# Side-chain swaps in a minibinder against a Hyphomicrobiales fibronectin-binding protein

An arginine in a loop, beside a set of β-strands rich in nonpolar side chains, marks the binder's site on this fibronectin-binding protein from Hyphomicrobiales. All structures and binding outcomes described here were computed, not measured.

Target sequence, possibly a single domain of the protein: MIRTICAVLALNLAAPALADTLKLASTYDEVGTNADGSKYTGTATVDVISDTTFSIKWKIGSTVYSGFGMRRGDMLAATYQVNGQPGLIIYTVGDGGVLTGNWSIRGENGNGTDRLTPRN

Starting 88-residue minibinder: DEYLSELIDLVQELNDAKNNKDAGIAVAKKLLKTLKKYGEDGEFTKDIKKALKKLQKASDADAKAKIKDIEDLLIDYVHEYVEAQEAQ

The predicted pose of the binder on its target:
Amino acid sequence: MIRTICAVLALNLAAPALADTLKLASTYDEVGTNADGSKYTGTATVDVISDTTFSIKWKIGSTVYSGFGMRRGDMLAATYQVNGQPGLIIYTVGDGGVLTGNWSIRGENGNGTDRLTPRN
Amino acid sequence: DEYLSELIDLVQELNDAKNNKDAGIAVAKKLLKTLKKYGEDGEFTKDIKKALKKLQKASDADAKAKIKDIEDLLIDYVHEYVEAQEAQ
């Protein structure tokens, strides 16, 4: 159970009611690595559905992947599909709301990484 | 959902164990204990038991593939579990 207190973000505009609640950004810049070590970049958008659920879309090049996930503390986990194969990504929330994730896809050897940086 | 959180941890543990046959066996046994703890005793449990037997019989050279087979089963199961939660 890692809670959060803010590092009070020096950039916020005195929105004091949000200091103790970690809020997911709506959009992120994305960089990652595939299981073979090749790199990719893109964007991601997050739609909060409830206190513990969200949907997420990753756009990499012209392809959009969609996922549904659950949040528990500083961990977000989402499932998605790539060419009909399910995958799982697990993010840890770090400083500045950066999401650092590790993913695996059924049938694909190895795993990849994904880092989402809030666009504010 | 404590069950989902434990299953997700086991996916990570399987991936961390991918290059070590004995570690993969230990994680698969831990998975079976977790399934029993939460009352899963159906087809998924049978599939994991079968895949574990194949891993136990595998050479060290083949073990990575057998561990991946177990990981794939668990990813499928987690995906279906999450979809069922979403349908609520």

In the starting model, binder helix 1 lay across target M70, A77, L88 and I90. Helix 4 ran from the loop carrying that arginine, R106, to target F68.

## E2I

The E2I swap left predicted binding essentially unchanged. Neither glutamate nor isoleucine at this helix 1 position held a steady contact with the target, which probably explains the indifference. The starting design was retained.

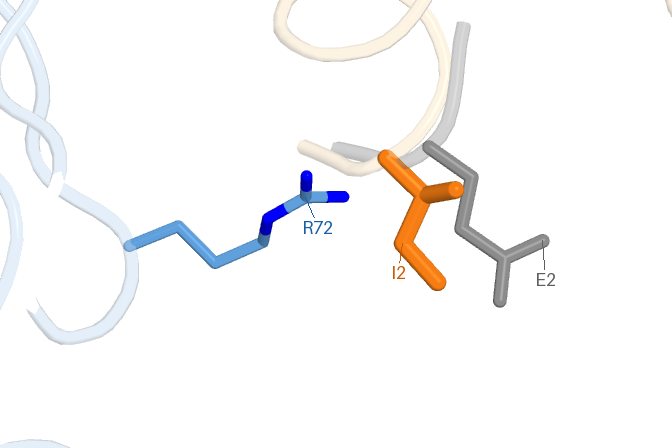
E2I near target R72, with the old side chain in gray, the new one in orange and the target in blue. These views use one predicted model apiece and draw its polar contacts as dashes; the text counts only contacts that most of the models share.

## K68R

K68R was predicted to weaken binding. The helix 4 lysine had hydrogen-bonded to the backbone of target I105 and E108, whereas the arginine candidate could not be placed reliably. Since the charge was preserved, the loop may suit a compact ammonium group better than a broad guanidinium.

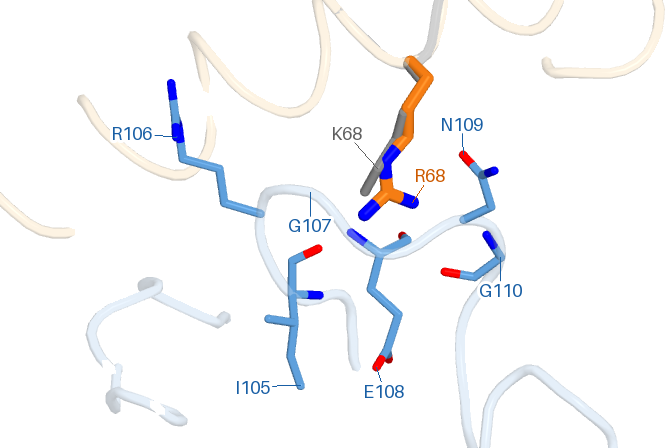
K68R laid onto the earlier design's pose, with target residues I105 through G110.

## L4F

With L4F, the modelled interaction became much stronger. Leucine in helix 1 had rested on target M70, while phenylalanine reached both M70 and A77, and binder I8 gained contact with target L88. The ring plausibly filled space left by the small alanine side chain. This candidate became the best design so far.

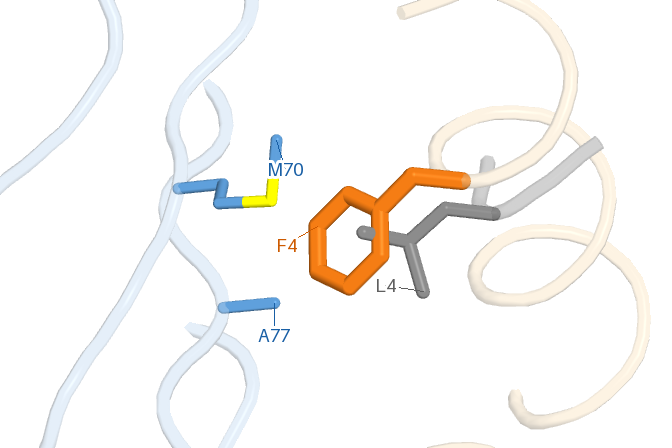
L4F with target M70 and A77.

## E83D

Adding E83D to the L4F design weakened the modelled interaction. The helix 4 glutamate had only grazed target Q81, and aspartate merely brushed target T79. Such marginal contacts did not explain the decline.

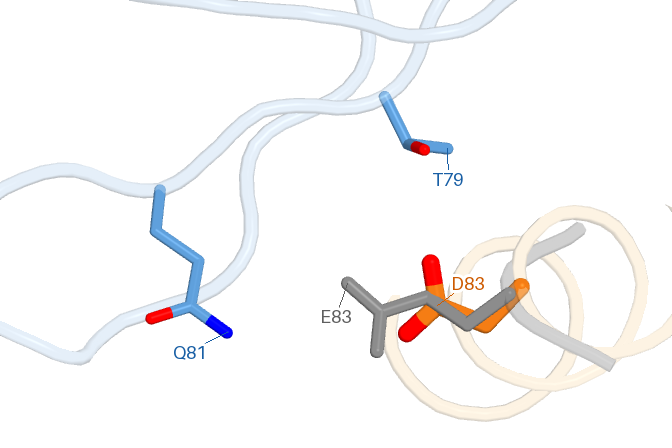
E83D with target T79 and Q81.

## D72E

Predicted binding weakened sharply with D72E. The helix 4 aspartate had lain against target R106 and hydrogen-bonded to the G107 backbone, but glutamate yielded no dependable bound arrangement. An extra methylene may have carried the carboxylate beyond the position that this bond requires.

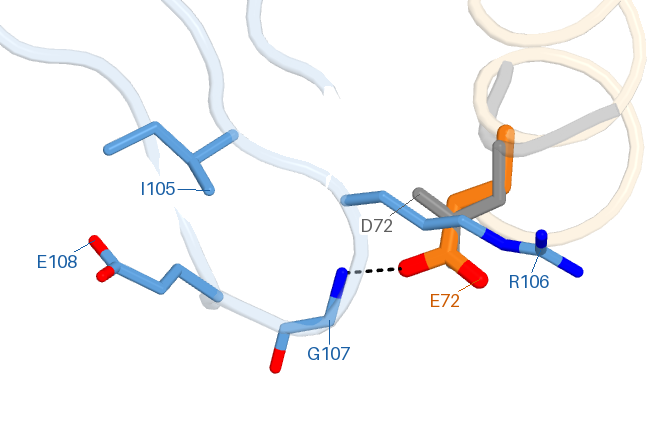
D72E with target I105, R106, G107 and E108.

## E86A

The E86A candidate was predicted to bind more weakly. Both glutamate and alanine, near the end of helix 4, touched target F68. The longer side chain may have covered more of the ring, although the contacts alone did not settle the cause.

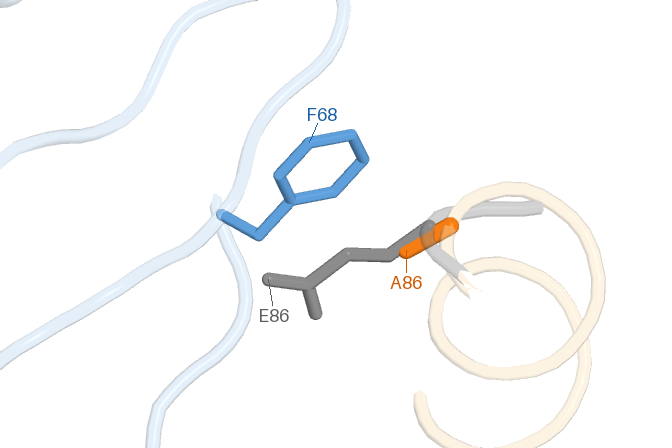
E86A with target F68.

## E2W

E2W made no appreciable difference to the modelled interaction. In the best design so far, binder E2 formed a salt bridge with target R72, and tryptophan instead leaned against that arginine. The two interactions may have been of similar value, or both minor. The swap was not kept.

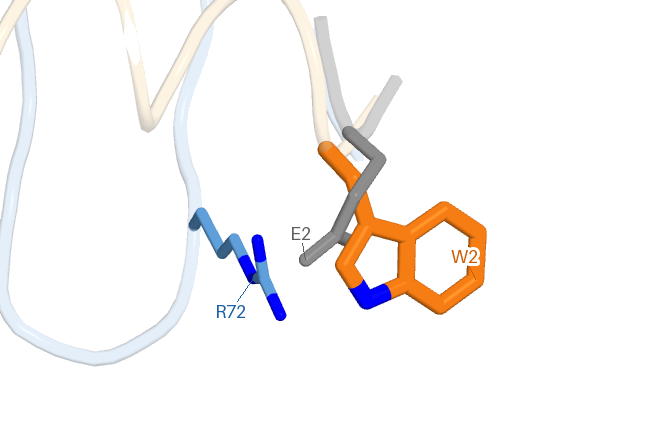
E2W with target R72.

## K18L/E71D

Together, K18L/E71D made the modelled interaction much weaker. In helix 1, leucine gave up the lysine's hydrogen bond to target N111 and found no lasting partner. In helix 4, the shorter aspartate scarcely reached target S104, to which glutamate had hydrogen-bonded.

Binder N15 also lost its bond to N111, and binder I8 and I75 lost contact with target L88 and G87, respectively. The missing polar contacts were a likely cause, but neither swap was tested alone.

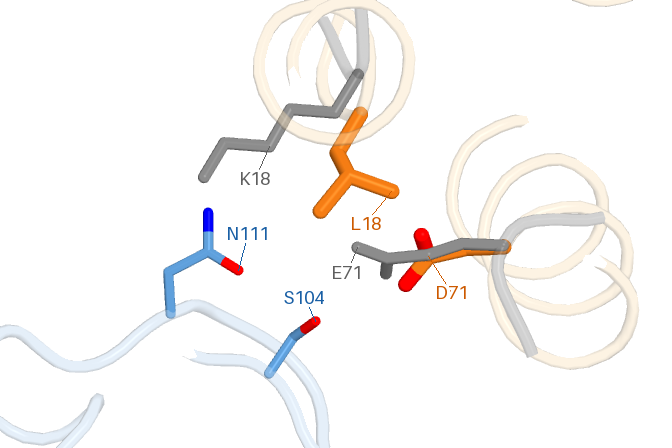
K18L/E71D with target S104 and N111.

## D1W

D1W was predicted to weaken binding greatly. Both the N-terminal aspartate and its replacement contacted target M70. Elsewhere, binder I75 gained contact with target L88, while binder K18 lost its hydrogen bond to target N111. The bulky indole may have nudged the binder out of its seat.

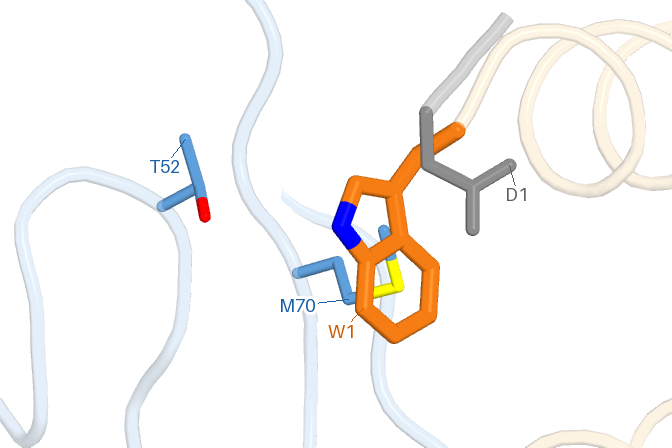
D1W with target T52 and M70.

## D1N/F4M

The D1N/F4M pair produced a far weaker modelled interaction. Binder D1 had touched target M70, and F4 had covered M70 and A77, but the new candidate's placement was uncertain. Replacing the rigid ring with a flexible chain could have been responsible, as could removing the N-terminal residue's negative charge.

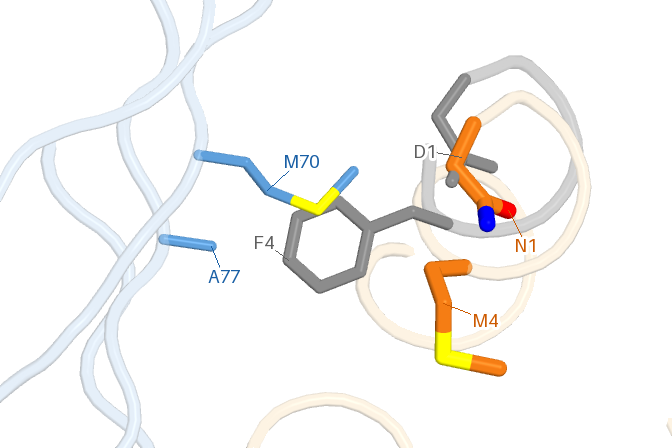
D1N/F4M with target M70 and A77.

## D9M/E83D

For D9M/E83D, predicted binding was much weaker. Binder D9 in helix 1 and E83 in helix 4 had lightly touched target M75 and Q81, respectively, and neither replacement held a contact. Binder I75 also parted from target G87. E83D alone had done less harm, suggesting that D9M added to the loss, though the contacts gave no clear reason.

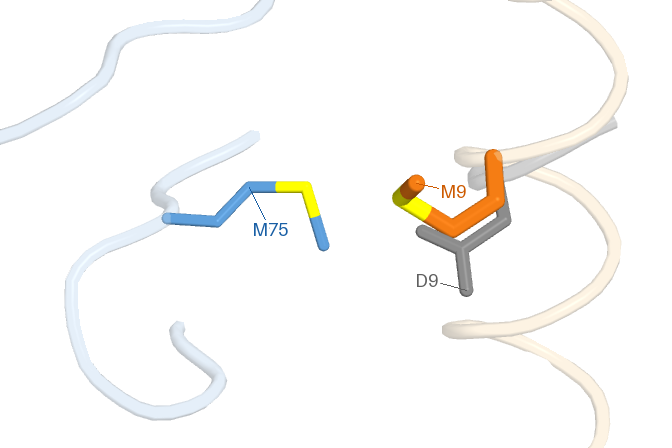
D9M with target M75.

## D72Q

D72Q severely weakened the modelled interaction. The aspartate's contacts with target R106 and the G107 backbone gave way to a complex that could not be modelled with confidence. Glutamine and glutamate are both a methylene longer than aspartate, so their shared outcome suggested that length mattered here, whether or not the charge was kept.

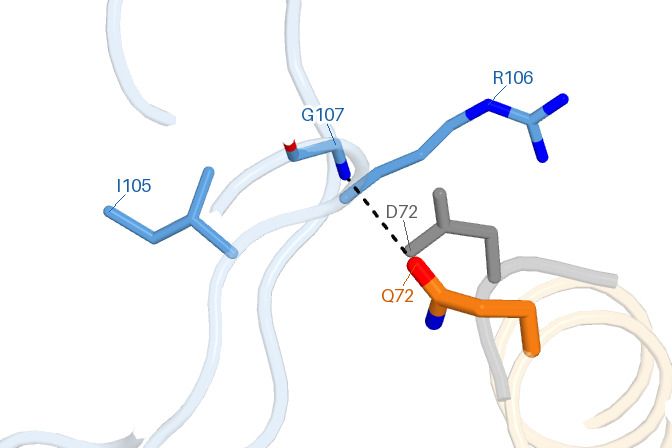
D72Q with target I105, R106 and G107.

## F4V/V11M

Combining F4V/V11M was predicted to weaken binding substantially. Valine at binder position 4 no longer held target M70 or A77. Further along helix 1, methionine kept the contact that V11 had made with target L88 but lost I90, and binder I8 came away from L88. The result was consistent with poorer nonpolar coverage of the strands, though each swap's share remained unresolved.

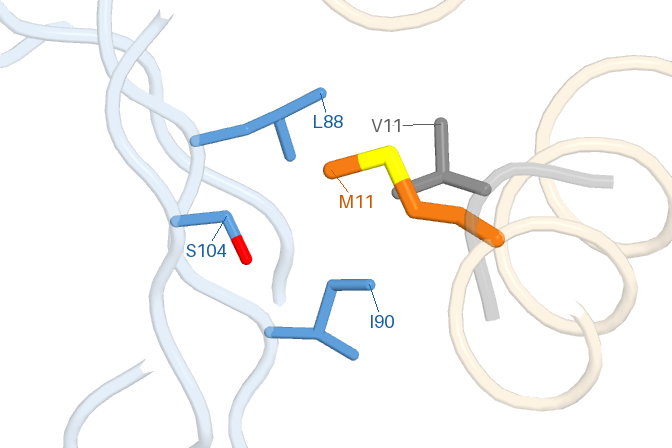
V11M with target L88, I90 and S104.

## S5H/V82L

S5H/V82L was predicted to strengthen binding substantially. Histidine in helix 1 lay against target R72, as serine had. In helix 4, valine had touched target F68 and T79, and leucine extended this patch to G69, M70 and A78. Binder H79 gained a hydrogen bond to target T79, while binder I8 lost contact with target L88.

Leucine's longer reach across the strands seemed the likelier explanation, but a contribution from histidine could not be excluded. Both swaps joined L4F in the best design so far.

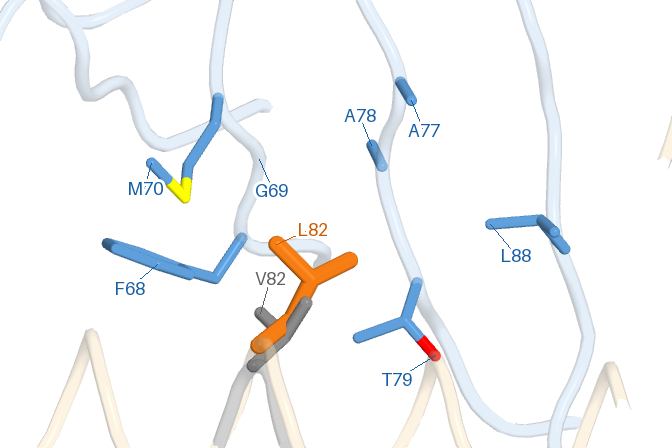
V82L with target F68, G69, M70, A77, A78, T79 and L88.

## D1W on the L4F/S5H/V82L background

Repeated on this background, D1W again made the modelled interaction much weaker. Aspartate had only skimmed target R72, whereas tryptophan settled on target M70. Binder I8 lost contact with target M75, and binder L82 with target G69. As before, accommodating the indole appeared to disturb contacts elsewhere.

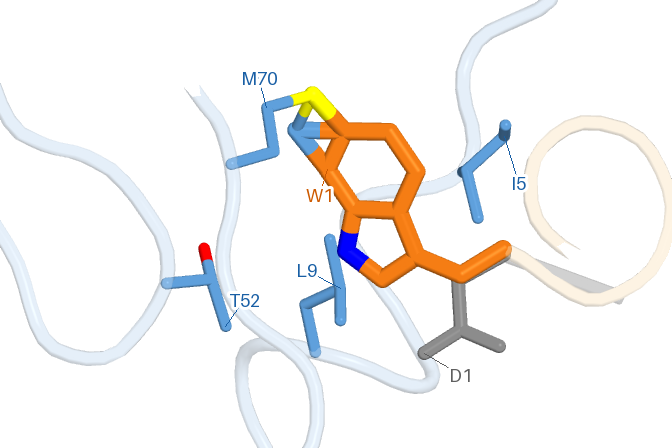
D1W with the old binder laid onto the new pose, showing target I5, L9, T52 and M70.

## H79F

Predicted binding stayed about level with H79F. Phenylalanine in helix 4 preserved the histidine's packing against target T79, Q81 and P86 but lacked its hydrogen bond to T79. Binder I8 regained target L88, and binder L82 lost target G69. Ring packing may therefore have mattered more than the polar bond. Histidine was retained.

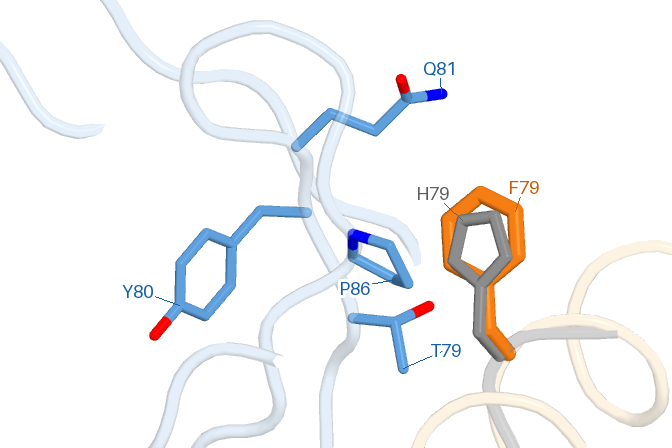
H79F with target T79, Y80, Q81 and P86.

## Final design: L4F/S5H/V82L

The best design overall carried L4F/S5H/V82L. Its interface was modelled with confidence, and it was predicted to bind far more strongly than the starting design.

Final sequence: DEYFHELIDLVQELNDAKNNKDAGIAVAKKLLKTLKKYGEDGEFTKDIKKALKKLQKASDADAKAKIKDIEDLLIDYVHEYLEAQEAQ

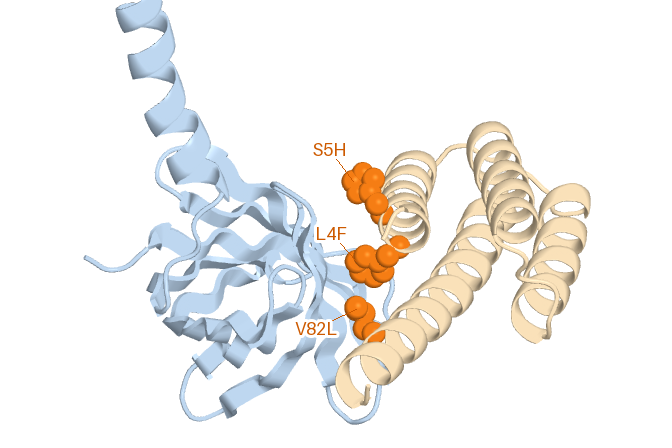
The final complex, with the target in pale blue, the binder in pale orange and side chains that differ from the start as orange spheres.

## What the predictions favored

Over the target's strands, the predictions favored well-fitted nonpolar side chains. These included an aromatic ring at binder position 4, against target M70 and A77, and leucine at position 82, spanning target F68 to M70, A78 and T79. That leucine was tested only alongside H5. Binder I8, V11, I75 and V78 completed the nonpolar face, and position 79 accepted either ring tried.

Around the target's R106 loop, they favored polar groups of a particular reach, notably lysine at binder position 68 and aspartate at 72, both bonded to the target backbone. Binder D76 formed a salt bridge with R106 but was never varied. Binder K18 and E71, hydrogen-bonded to target N111 and S104, were better kept than replaced together.

Binder position 2 tolerated both swaps tried. The predictions argued against tryptophan at position 1, shortening E83 or E86, and the paired swaps that removed the F4 ring. They also disfavored even charge-preserving replacements at K68 and D72, where the binder meets the loop backbone.